# Side-chain replacements in a minibinder against an Echinacea 3CxxC-type domain-containing protein

The target was a 3CxxC-type domain-containing protein from Echinacea, possibly a single domain of it.

Target sequence: MSRAAHMATKGPIPNINYPALIRDEITRWERQQALRVIRIKDHCCKRDVRGLGEGFCQKCRRKWISAYTHVTINFKSPESLIRYRQKCSKCDVLCKMQMPEDEFRRITQYAIESMKRCHLGIKTKQKKDDKAKTTPPHKCHLCEKCRFGEGPCCMPKAVVCKVPKLK

Starting binder sequence: QDEEDDYELEPYPEDEDEYLDDEDLVRTLRFAARRIRNGRRVYRAFRRFLRRLGVRNVSRRLRRLMNEIRNQ

Backbone model:
């Protein structure tokens, strides 16, 4: 019944080959464009993007959904993908974040367009002057990068850890 | 079946460039509904999420979606 659809019940999302998804999106994009990633300026090929993801704490077995699951995609080296971790708000354990395939494809497509704009020198301003007034942004001192499980030292998002630890 | 499997919507990291617009909120809500199989649980978690973000007003589209999910 729900197995194939949405993960059995426990445990994290199945192991997804994210670099393969990136390569697939590159191939699809290059077939639709007259531009190829190999010709993109190197400084435009690393894109920081965020999307929806899911965390699982192996210590307390809690799950959470994050609207701020960050990745850094290097379109010239998809295997260099950086997936940032987050701390569990209950036990402070640094946990890997999982992103479903459809969401990862979506943010990869967004990142590719961002890469293209960078390459072409097109500036995209965030002029949300009339979008819904749903926006009370908060300022919080942002922590440094999270530490990867296998990558450079990154800190969990300090804003996420701003939730007080009880106990 | 009590309620949640400790599912939570994490608070918004504060940064002026990191706020969520209406499309982000709609996407977040739909994502949560796919993971949490209890519409009332999703509704409560999302309301708590909005409160933590300080969102005072939601679009008519988002409000309609929230009610639709609660009634599932």
């Amino acid at each position: 019944m729900s197995r194939a659809a949405h993960m059995a019940t426990k445990g994290p999302i199945p192991n997804i080959n994210y670099p393969a998804l990136i390569r697939d999106e590159i191939t699809r994009w290059e077939r639709q464009q007259a531009l190829r990633v190999i010709r993109i300026k190197d400084h435009c090929c690393k894109r920081d993007v965020r999307g929806l993801g899911e965390g699982f704490c192996q210590k307390c077995r809690r799950k959470w959904i994050s609207a701020y699951t960050h990745v850094t995609i290097n379109f010239k080296s998809p295997e260099s993908l950086i997936r940032y971790r987050q701390k569990c708000s209950k036990c402070d354990v640094l946990c890997k974040m999982q992103m479903p395939e459809d969401e990862f494809r979506r943010i990869t497509q967004y990142a590719i367009e961002s890469m293209k704009r960078c390459h072409l020198g097109i500036k995209t301003k965030q002029k949300k002057d009339d979008k819904a007034k749903t926006t009370p942004p908060h300022k919080c001192h942002l922590c440094e990068k999270c530490r990867f499980g296998e990558g450079p030292c990154c800190m969990p998002k300090a804003v996420v850890c701003k939730v007080p630890k009880l106990k | 079946q009590d309620e949640e499997d400790d599912y939570e919507l994490e608070p918004y990291p504060e940064d002026e460039d990191e706020y969520l617009d209406d499309e982000d909120l709609v996407r977040t809500l739909r994502f949560a509904a796919r993971r949490i199989r209890n519409g009332r649980r999703v509704y409560r978690a999302f309301r708590r999420f909005l409160r933590r973000l300080g969102v005072r007003n939601v679009s008519r589209r988002l409000r309609r979606l929230m009610n639709e999910i609660r009634n599932q």

All structures and outcomes were computed, and none was confirmed by experiment.

## Arg27Glu and Ile36Trp

The starting design was the first running best. In its second helix, Arg27 rested against the target's Leu52 and Arg106, despite sharing the latter's charge, while the binder's loop residue Ile36 grazed the target's Ile65. The mutant ranked far worse and was discarded. It could not be placed confidently on the target, so any relief of charge repulsion was evidently insufficient.

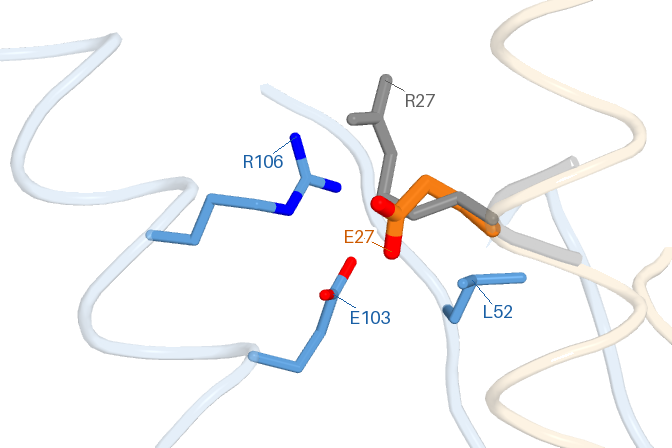
Arg27Glu overlaid on the earlier pose near target Leu52, Glu103 and Arg106, with the old side chain gray, the new one orange and target residues blue. Here and below, any dashes link polar atoms that lie close in one sampled model; the text goes by what most predictions agree on, which may be fewer bonds.

## Arg27Met and Gly54Thr

Methionine offered a long, uncharged substitute for binder Arg27 beside the target's Leu52 and Arg106. The binder's loop residue Gly54 had only brushed the target's Pro136. This mutant scored far below the running best and had no reliable binding position. Either the lost arginine or a stiffer loop could have been responsible.

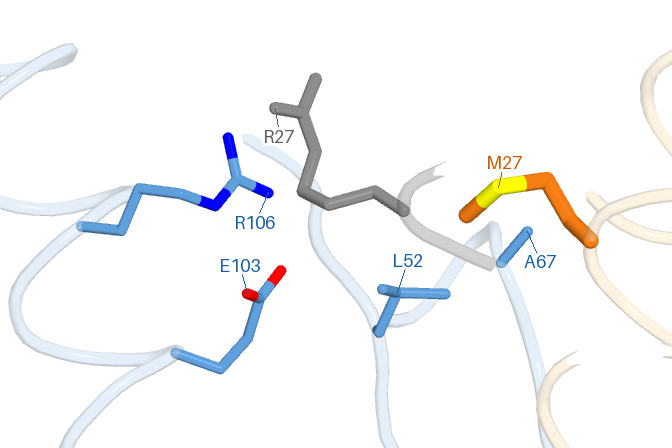
Arg27Met overlaid on the earlier pose near target Leu52 and Arg106.

## Glu10His and Glu14Gln

Binder Glu10, in the strand, lay against the target's Trp64 and formed a backbone hydrogen bond with its Ile65. In the following loop, Glu14 touched the target's His138 and Lys139. The pair was computed to be unfavorable and was dropped. The pose became uncertain, perhaps because two negative charges had been removed opposite a basic target.

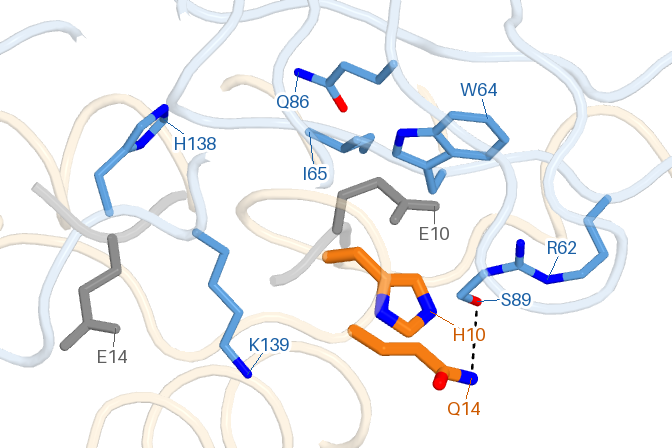
Glu10His and Glu14Gln with target Trp64, Ile65, His138 and Lys139.

## Leu20Thr and Arg35Tyr

The binder's loop residue Leu20 contacted the target's Tyr68, and its helical Arg35 touched the target's Ile65 and formed a salt bridge with Glu54. The mutant was a much poorer predicted binder, with no dependable pose. Threonine offers less nonpolar surface and tyrosine cannot supply the positive charge, so both may have contributed.

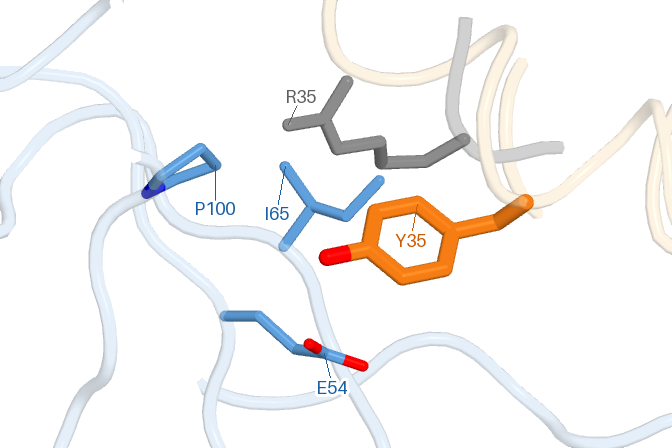
Arg35Tyr with target Glu54, Ile65 and Pro100.

## Arg52Phe and Val55Ile

Arg52, in the binder's third helix, had no lasting target contact, whereas Val55 in the adjoining loop met the target's Pro136. The mutant ranked below the running best. Neither new residue engaged the target steadily, and the binder shifted, costing its strand contacts with the target's Trp64 and Ile65. That distant loss plausibly accounted for the result.

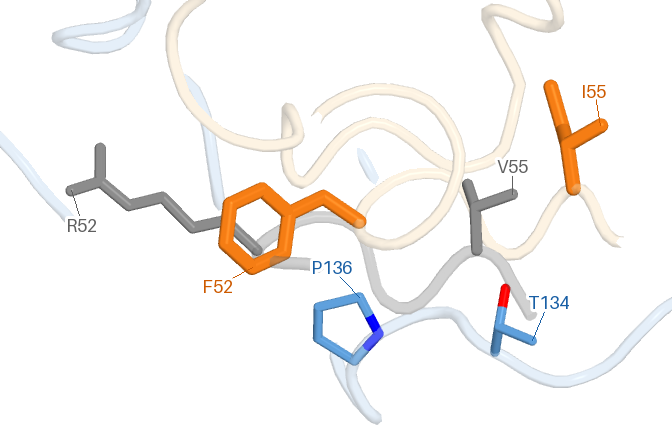
Arg52Phe and Val55Ile with target Thr134 and Pro136.

## Arg35Ala and Gly54Val

These binder replacements shortened the arginine that met the target's Glu54 and Ile65, and added a branched side chain at the glycine near its Pro136. They were computed to be strongly unfavorable, and no trustworthy pose emerged. Like tyrosine, alanine could not form the salt bridge, although valine may also have strained the loop.

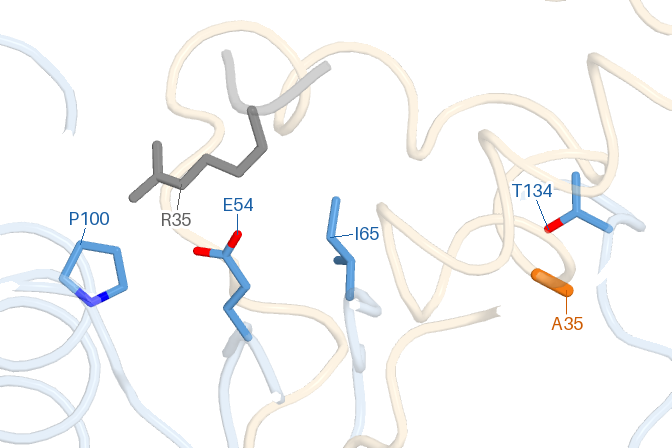
Arg35Ala overlaid on the earlier pose near target Glu54 and Ile65.

## Glu10Tyr and Tyr19Ala

Binder Glu10 adjoined the target's Trp64 and Ile65, while the loop residue Tyr19 touched the target's Thr135 and hydrogen-bonded through its backbone to Arg50. The mutant scored below the running best. Its placement was unresolved, leaving the lost charge and the lost ring as possible causes.

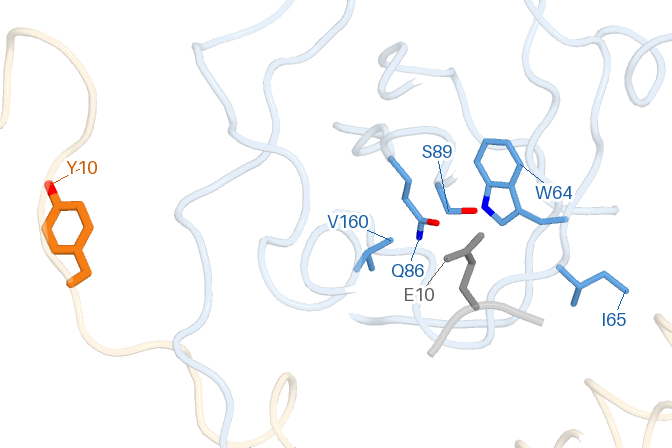
Glu10Tyr overlaid on the earlier pose near target Trp64 and Ile65.

## Tyr19Trp and Arg37Ser

Here binder Tyr19, beside the target's Arg50 and Thr135, received a larger ring, and the loop residue Arg37, which lacked a steady target partner, was shortened. A far poorer predicted binder resulted, without a credible pose. Taken with the alanine mutant, this hinted that tyrosine's size suited position 19, though neither replacement was isolated.

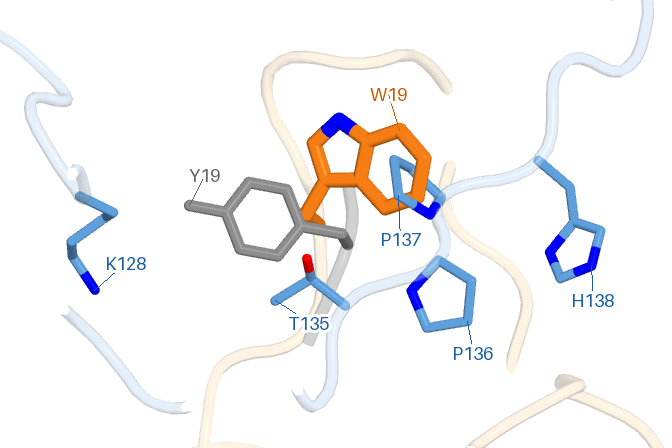
Tyr19Trp overlaid on the earlier pose near target Thr135, Pro136 and Pro137.

## Glu10Pro and Thr28Ser

Binder Glu10 paired with the backbone of the target's Ile65, and Thr28 in the second helix touched the target's Leu52. The mutant ranked worse and could not be positioned with confidence. Proline lacks the amide hydrogen used in strand pairing, but histidine and tyrosine had also appeared in poorer mutants, making the missing carboxylate a possible common cause.

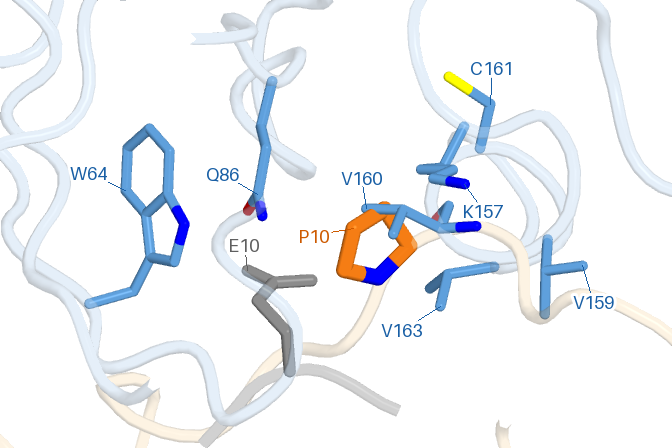
Glu10Pro overlaid on the earlier pose near target Trp64 and Gln86.

## Tyr12Phe and Arg34His

The binder's loop residue Tyr12 leaned on the target's Tyr68, while Arg34 in the second helix made no persistent contact. The mutant scored far below the running best, and its pose was indeterminate. The earlier contacts did not explain so large a drop.

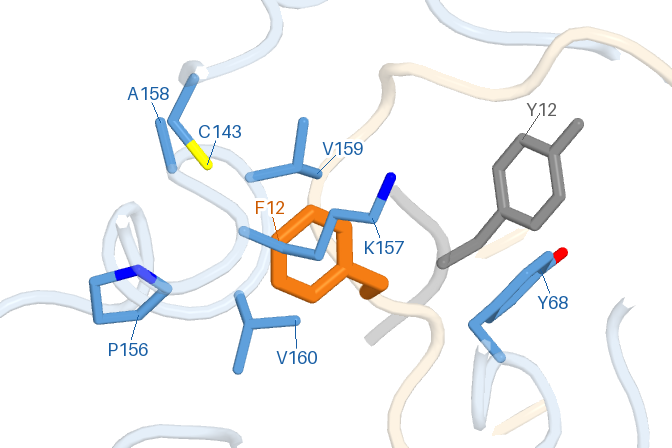
Tyr12Phe overlaid on the earlier pose near target Tyr68 and Val159.

## Tyr12Leu and Ala32Tyr

Leucine removed the ring of binder Tyr12 next to the target's Tyr68, and tyrosine enlarged the helical Ala32, which just reached the target's Ile65. The combination was computed to be unfavorable, with no secure pose. Both replacements tried at position 12 lacked the hydroxyl, although bulk at position 32 could equally have mattered here.

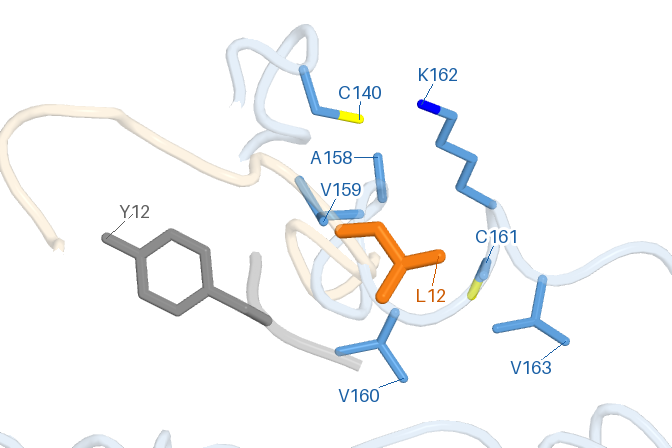
Tyr12Leu overlaid on the earlier pose near target Ala158, Val159 and Val160.

## Glu14Leu and Arg27Glu

Binder Glu14 bordered the target's His138 and Lys139, and binder Arg27 bordered its Leu52 and Arg106. This mutant ranked far worse, again without a reliable pose. Every mutant lacking Arg27 had now fallen steeply, suggesting that the arginine was useful despite the neighboring positive charge.

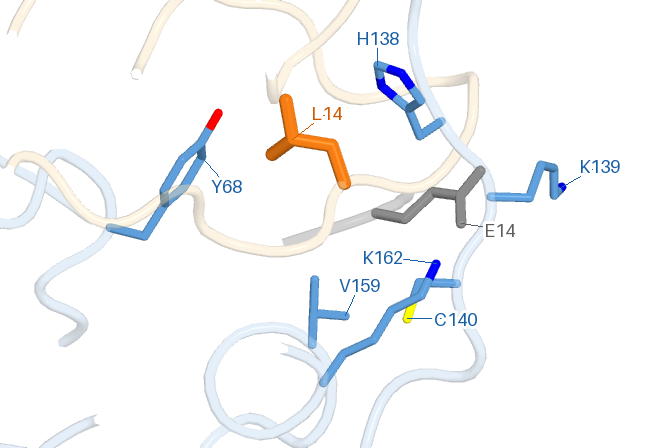
Glu14Leu overlaid on the earlier pose near target His138 and Lys139.

## Leu9Pro and Ala32Val

Both binder residues faced the target's Ile65, Leu9 from the strand and Ala32, marginally, from the second helix. The mutant was a poorer predicted binder whose position remained uncertain. Proline may have distorted the strand, and valine, like tyrosine, may have crowded position 32.

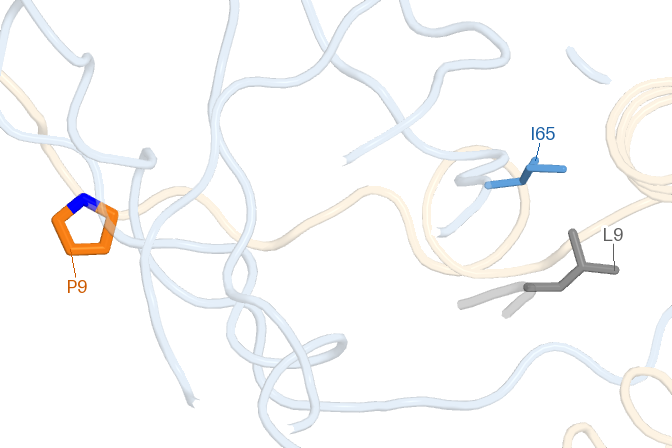
Leu9Pro overlaid on the earlier pose near target Ile65.

## Tyr7Ile and Phe31Leu

Tyr7, just before the binder's strand, touched the target's Glu54, Lys63, Trp64 and Ile65. Phe31, in the second helix, lay against the target's Leu52, Gly53, Ile65 and Pro100. The mutant ranked better and became the running best, carrying both replacements forward.

Ile7 kept the old contacts except Glu54, and Leu31 kept all but Gly53. As the pose shifted, binder Arg34 gained a salt bridge with the target's Asp102, while binder Thr28 left the target's Leu52 and binder Arg35 left its Ile65. Smaller aliphatic side chains may have let the helix settle more favorably on this nonpolar patch, although their separate effects were unknown.

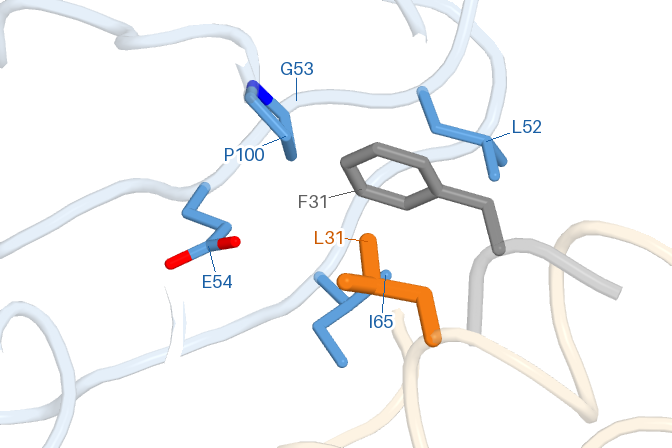
Phe31Leu with target Leu52, Gly53, Ile65 and Pro100.

## Glu18Lys and Arg34Ile

In the new running best, the loop residue Glu18 formed a salt bridge with the target's Arg50 and a backbone hydrogen bond to its Tyr68. Binder Arg34 paired with the target's Asp102. The mutant scored far lower and had no convincing pose. Neither salt bridge could have survived, and lysine would probably have repelled Arg50.

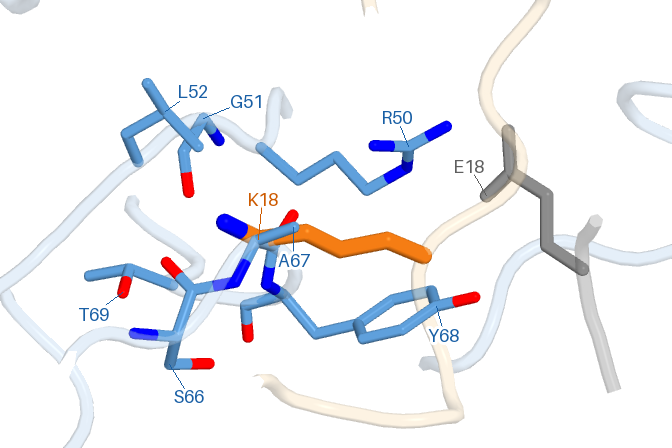
Glu18Lys overlaid on the earlier pose near target Arg50 and Tyr68.

## Leu20Ala and Arg34Glu

Binder Leu20 now covered the target's Ala67 and Tyr68, and Arg34 bridged to the target's Asp102. Replacing both was computed to be highly unfavorable, and the binder could not be located confidently. Alanine, like threonine, offered less nonpolar surface, while glutamate would have set one acid against another.

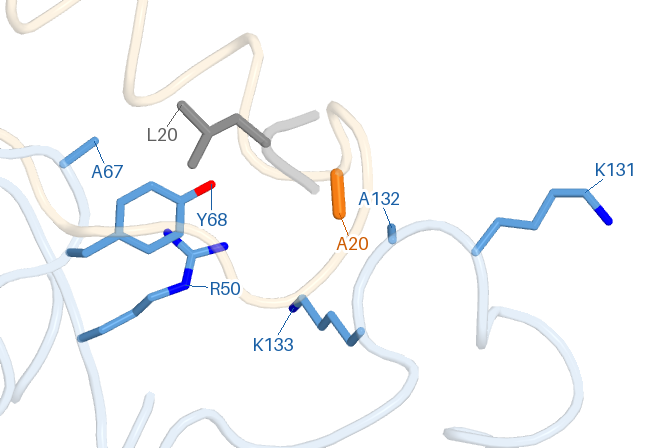
Leu20Ala overlaid on the earlier pose near target Ala67 and Tyr68.

## Glu14Gln and Glu16Pro

In the running best, binder Glu14 no longer had a steady target contact. Glu16, in the same loop, touched the target's Tyr68 and hydrogen-bonded to its His70. The mutant was a far better predicted binder and became the running best.

In a shifted pose, Gln14 nestled against the target's Tyr68, His70 and Gln86, while Pro16 only skimmed its Pro137. Binder Glu18 took over the hydrogen bond to His70 and exchanged its backbone bond to Tyr68 for close packing against that residue. Proline may have organized the loop so that the neutral glutamine could reach this site. Glu14Gln had earlier ranked worse alongside Glu10His, so its value could not be separated from its context.

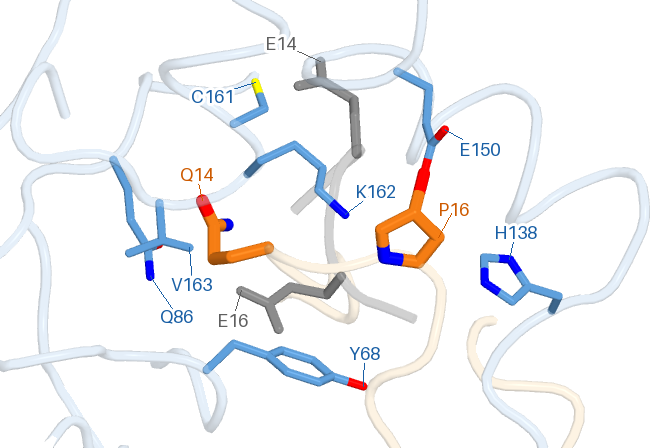
Glu14Gln and Glu16Pro, with the old binder overlaid on the new pose, near target Tyr68, Gln86 and His138.

## Pro13Asp and Gln14Asp

Binder Pro13 touched the target's Tyr68, and Gln14 touched its Tyr68, His70 and Gln86. The mutant ranked far below the running best. Asp13 retained Tyr68, but Asp14 kept only a faint contact with His70. The binder moved: its Glu18 drew against the target's Arg50 but lost the bond to His70, and its Arg27 left the target's Leu52. Aspartate probably filled the glutamine's site poorly, and losing proline may have loosened the loop.

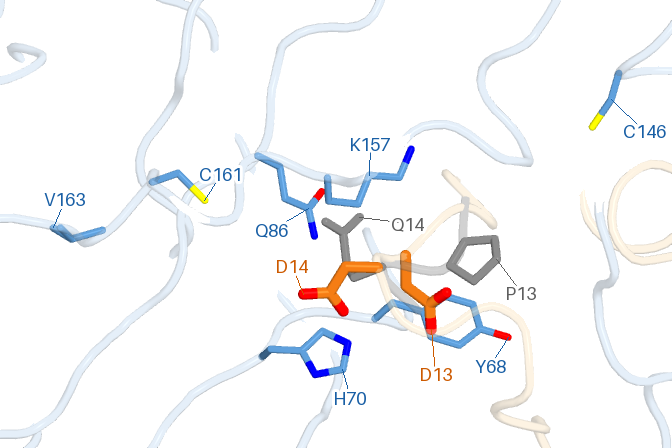
Pro13Asp and Gln14Asp with target Tyr68, His70 and Gln86.

## Arg27Gln and Arg34Leu

These helical arginines of the binder met the target's Leu52 and Arg106, and its Asp102, respectively. Their replacement gave a much poorer predicted binder with no assured pose. The loss of the salt bridge offered one explanation, but Arg34His had accompanied a steep fall before that bridge existed, so the arginines may also have mattered to the helix itself.

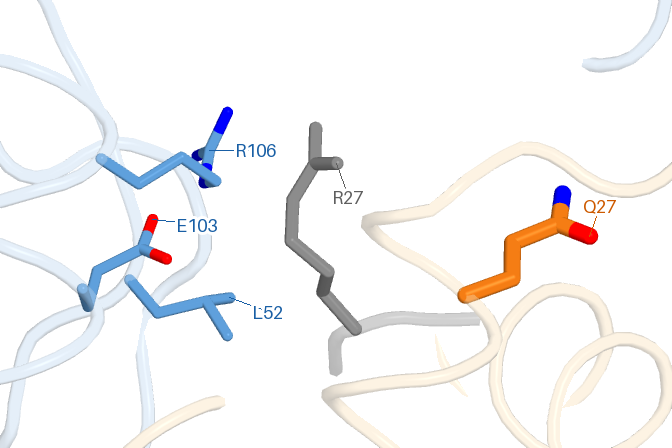
Arg27Gln overlaid on the earlier pose near target Leu52, Glu103 and Arg106.

## The final design and the target's preferences

The best design carried Tyr7Ile, Glu14Gln, Glu16Pro and Phe31Leu. It ranked far above the start, and its interface was predicted with confidence.

Final binder sequence: QDEEDDIELEPYPQDPDEYLDDEDLVRTLRLAARRIRNGRRVYRAFRRFLRRLGVRNVSRRLRRLMNEIRNQ

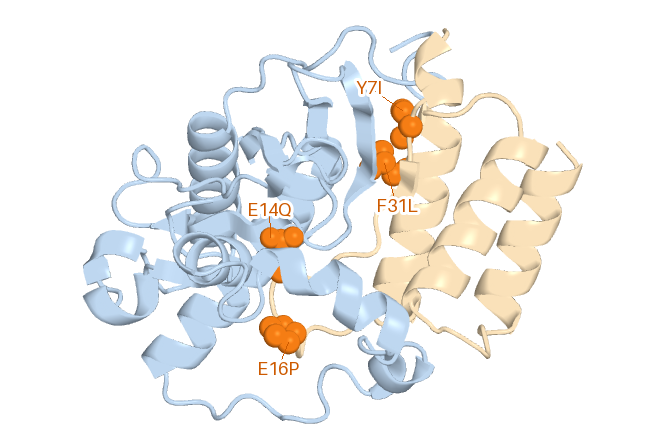
The final complex, with the target pale blue, the binder pale orange and the side chains that differ from the start as orange spheres.

Because replacements always came in pairs, preferences at single positions remained inferences. The predictions favored a binder strand whose Glu8 and Glu10 paired with the target's backbone at Lys63 and Ile65 and formed salt bridges with its Arg62. They also favored aliphatic side chains at binder positions 7, 9 and 31 around the target's Ile65, with Leu31 reaching its Leu52 and Pro100.

Around the target's Tyr68, the preferred binder loop held Pro13, a neutral Gln14 together with Pro16, and a nonpolar Leu20, and it kept Tyr12 and Tyr19. Complementary charges completed the modelled interface: binder Glu18 and Asp24 met the target's Arg50, Asp15 met its Lys162, and Arg34 and Arg35 met its Asp102 and Glu54.

The predictions disfavored mutants that put proline in the binder's strand, removed these salt bridges, shortened positions 14 or 20, or enlarged Ala32 or Gly54. They also consistently favored keeping binder Arg27, despite its closeness to the target's Arg106.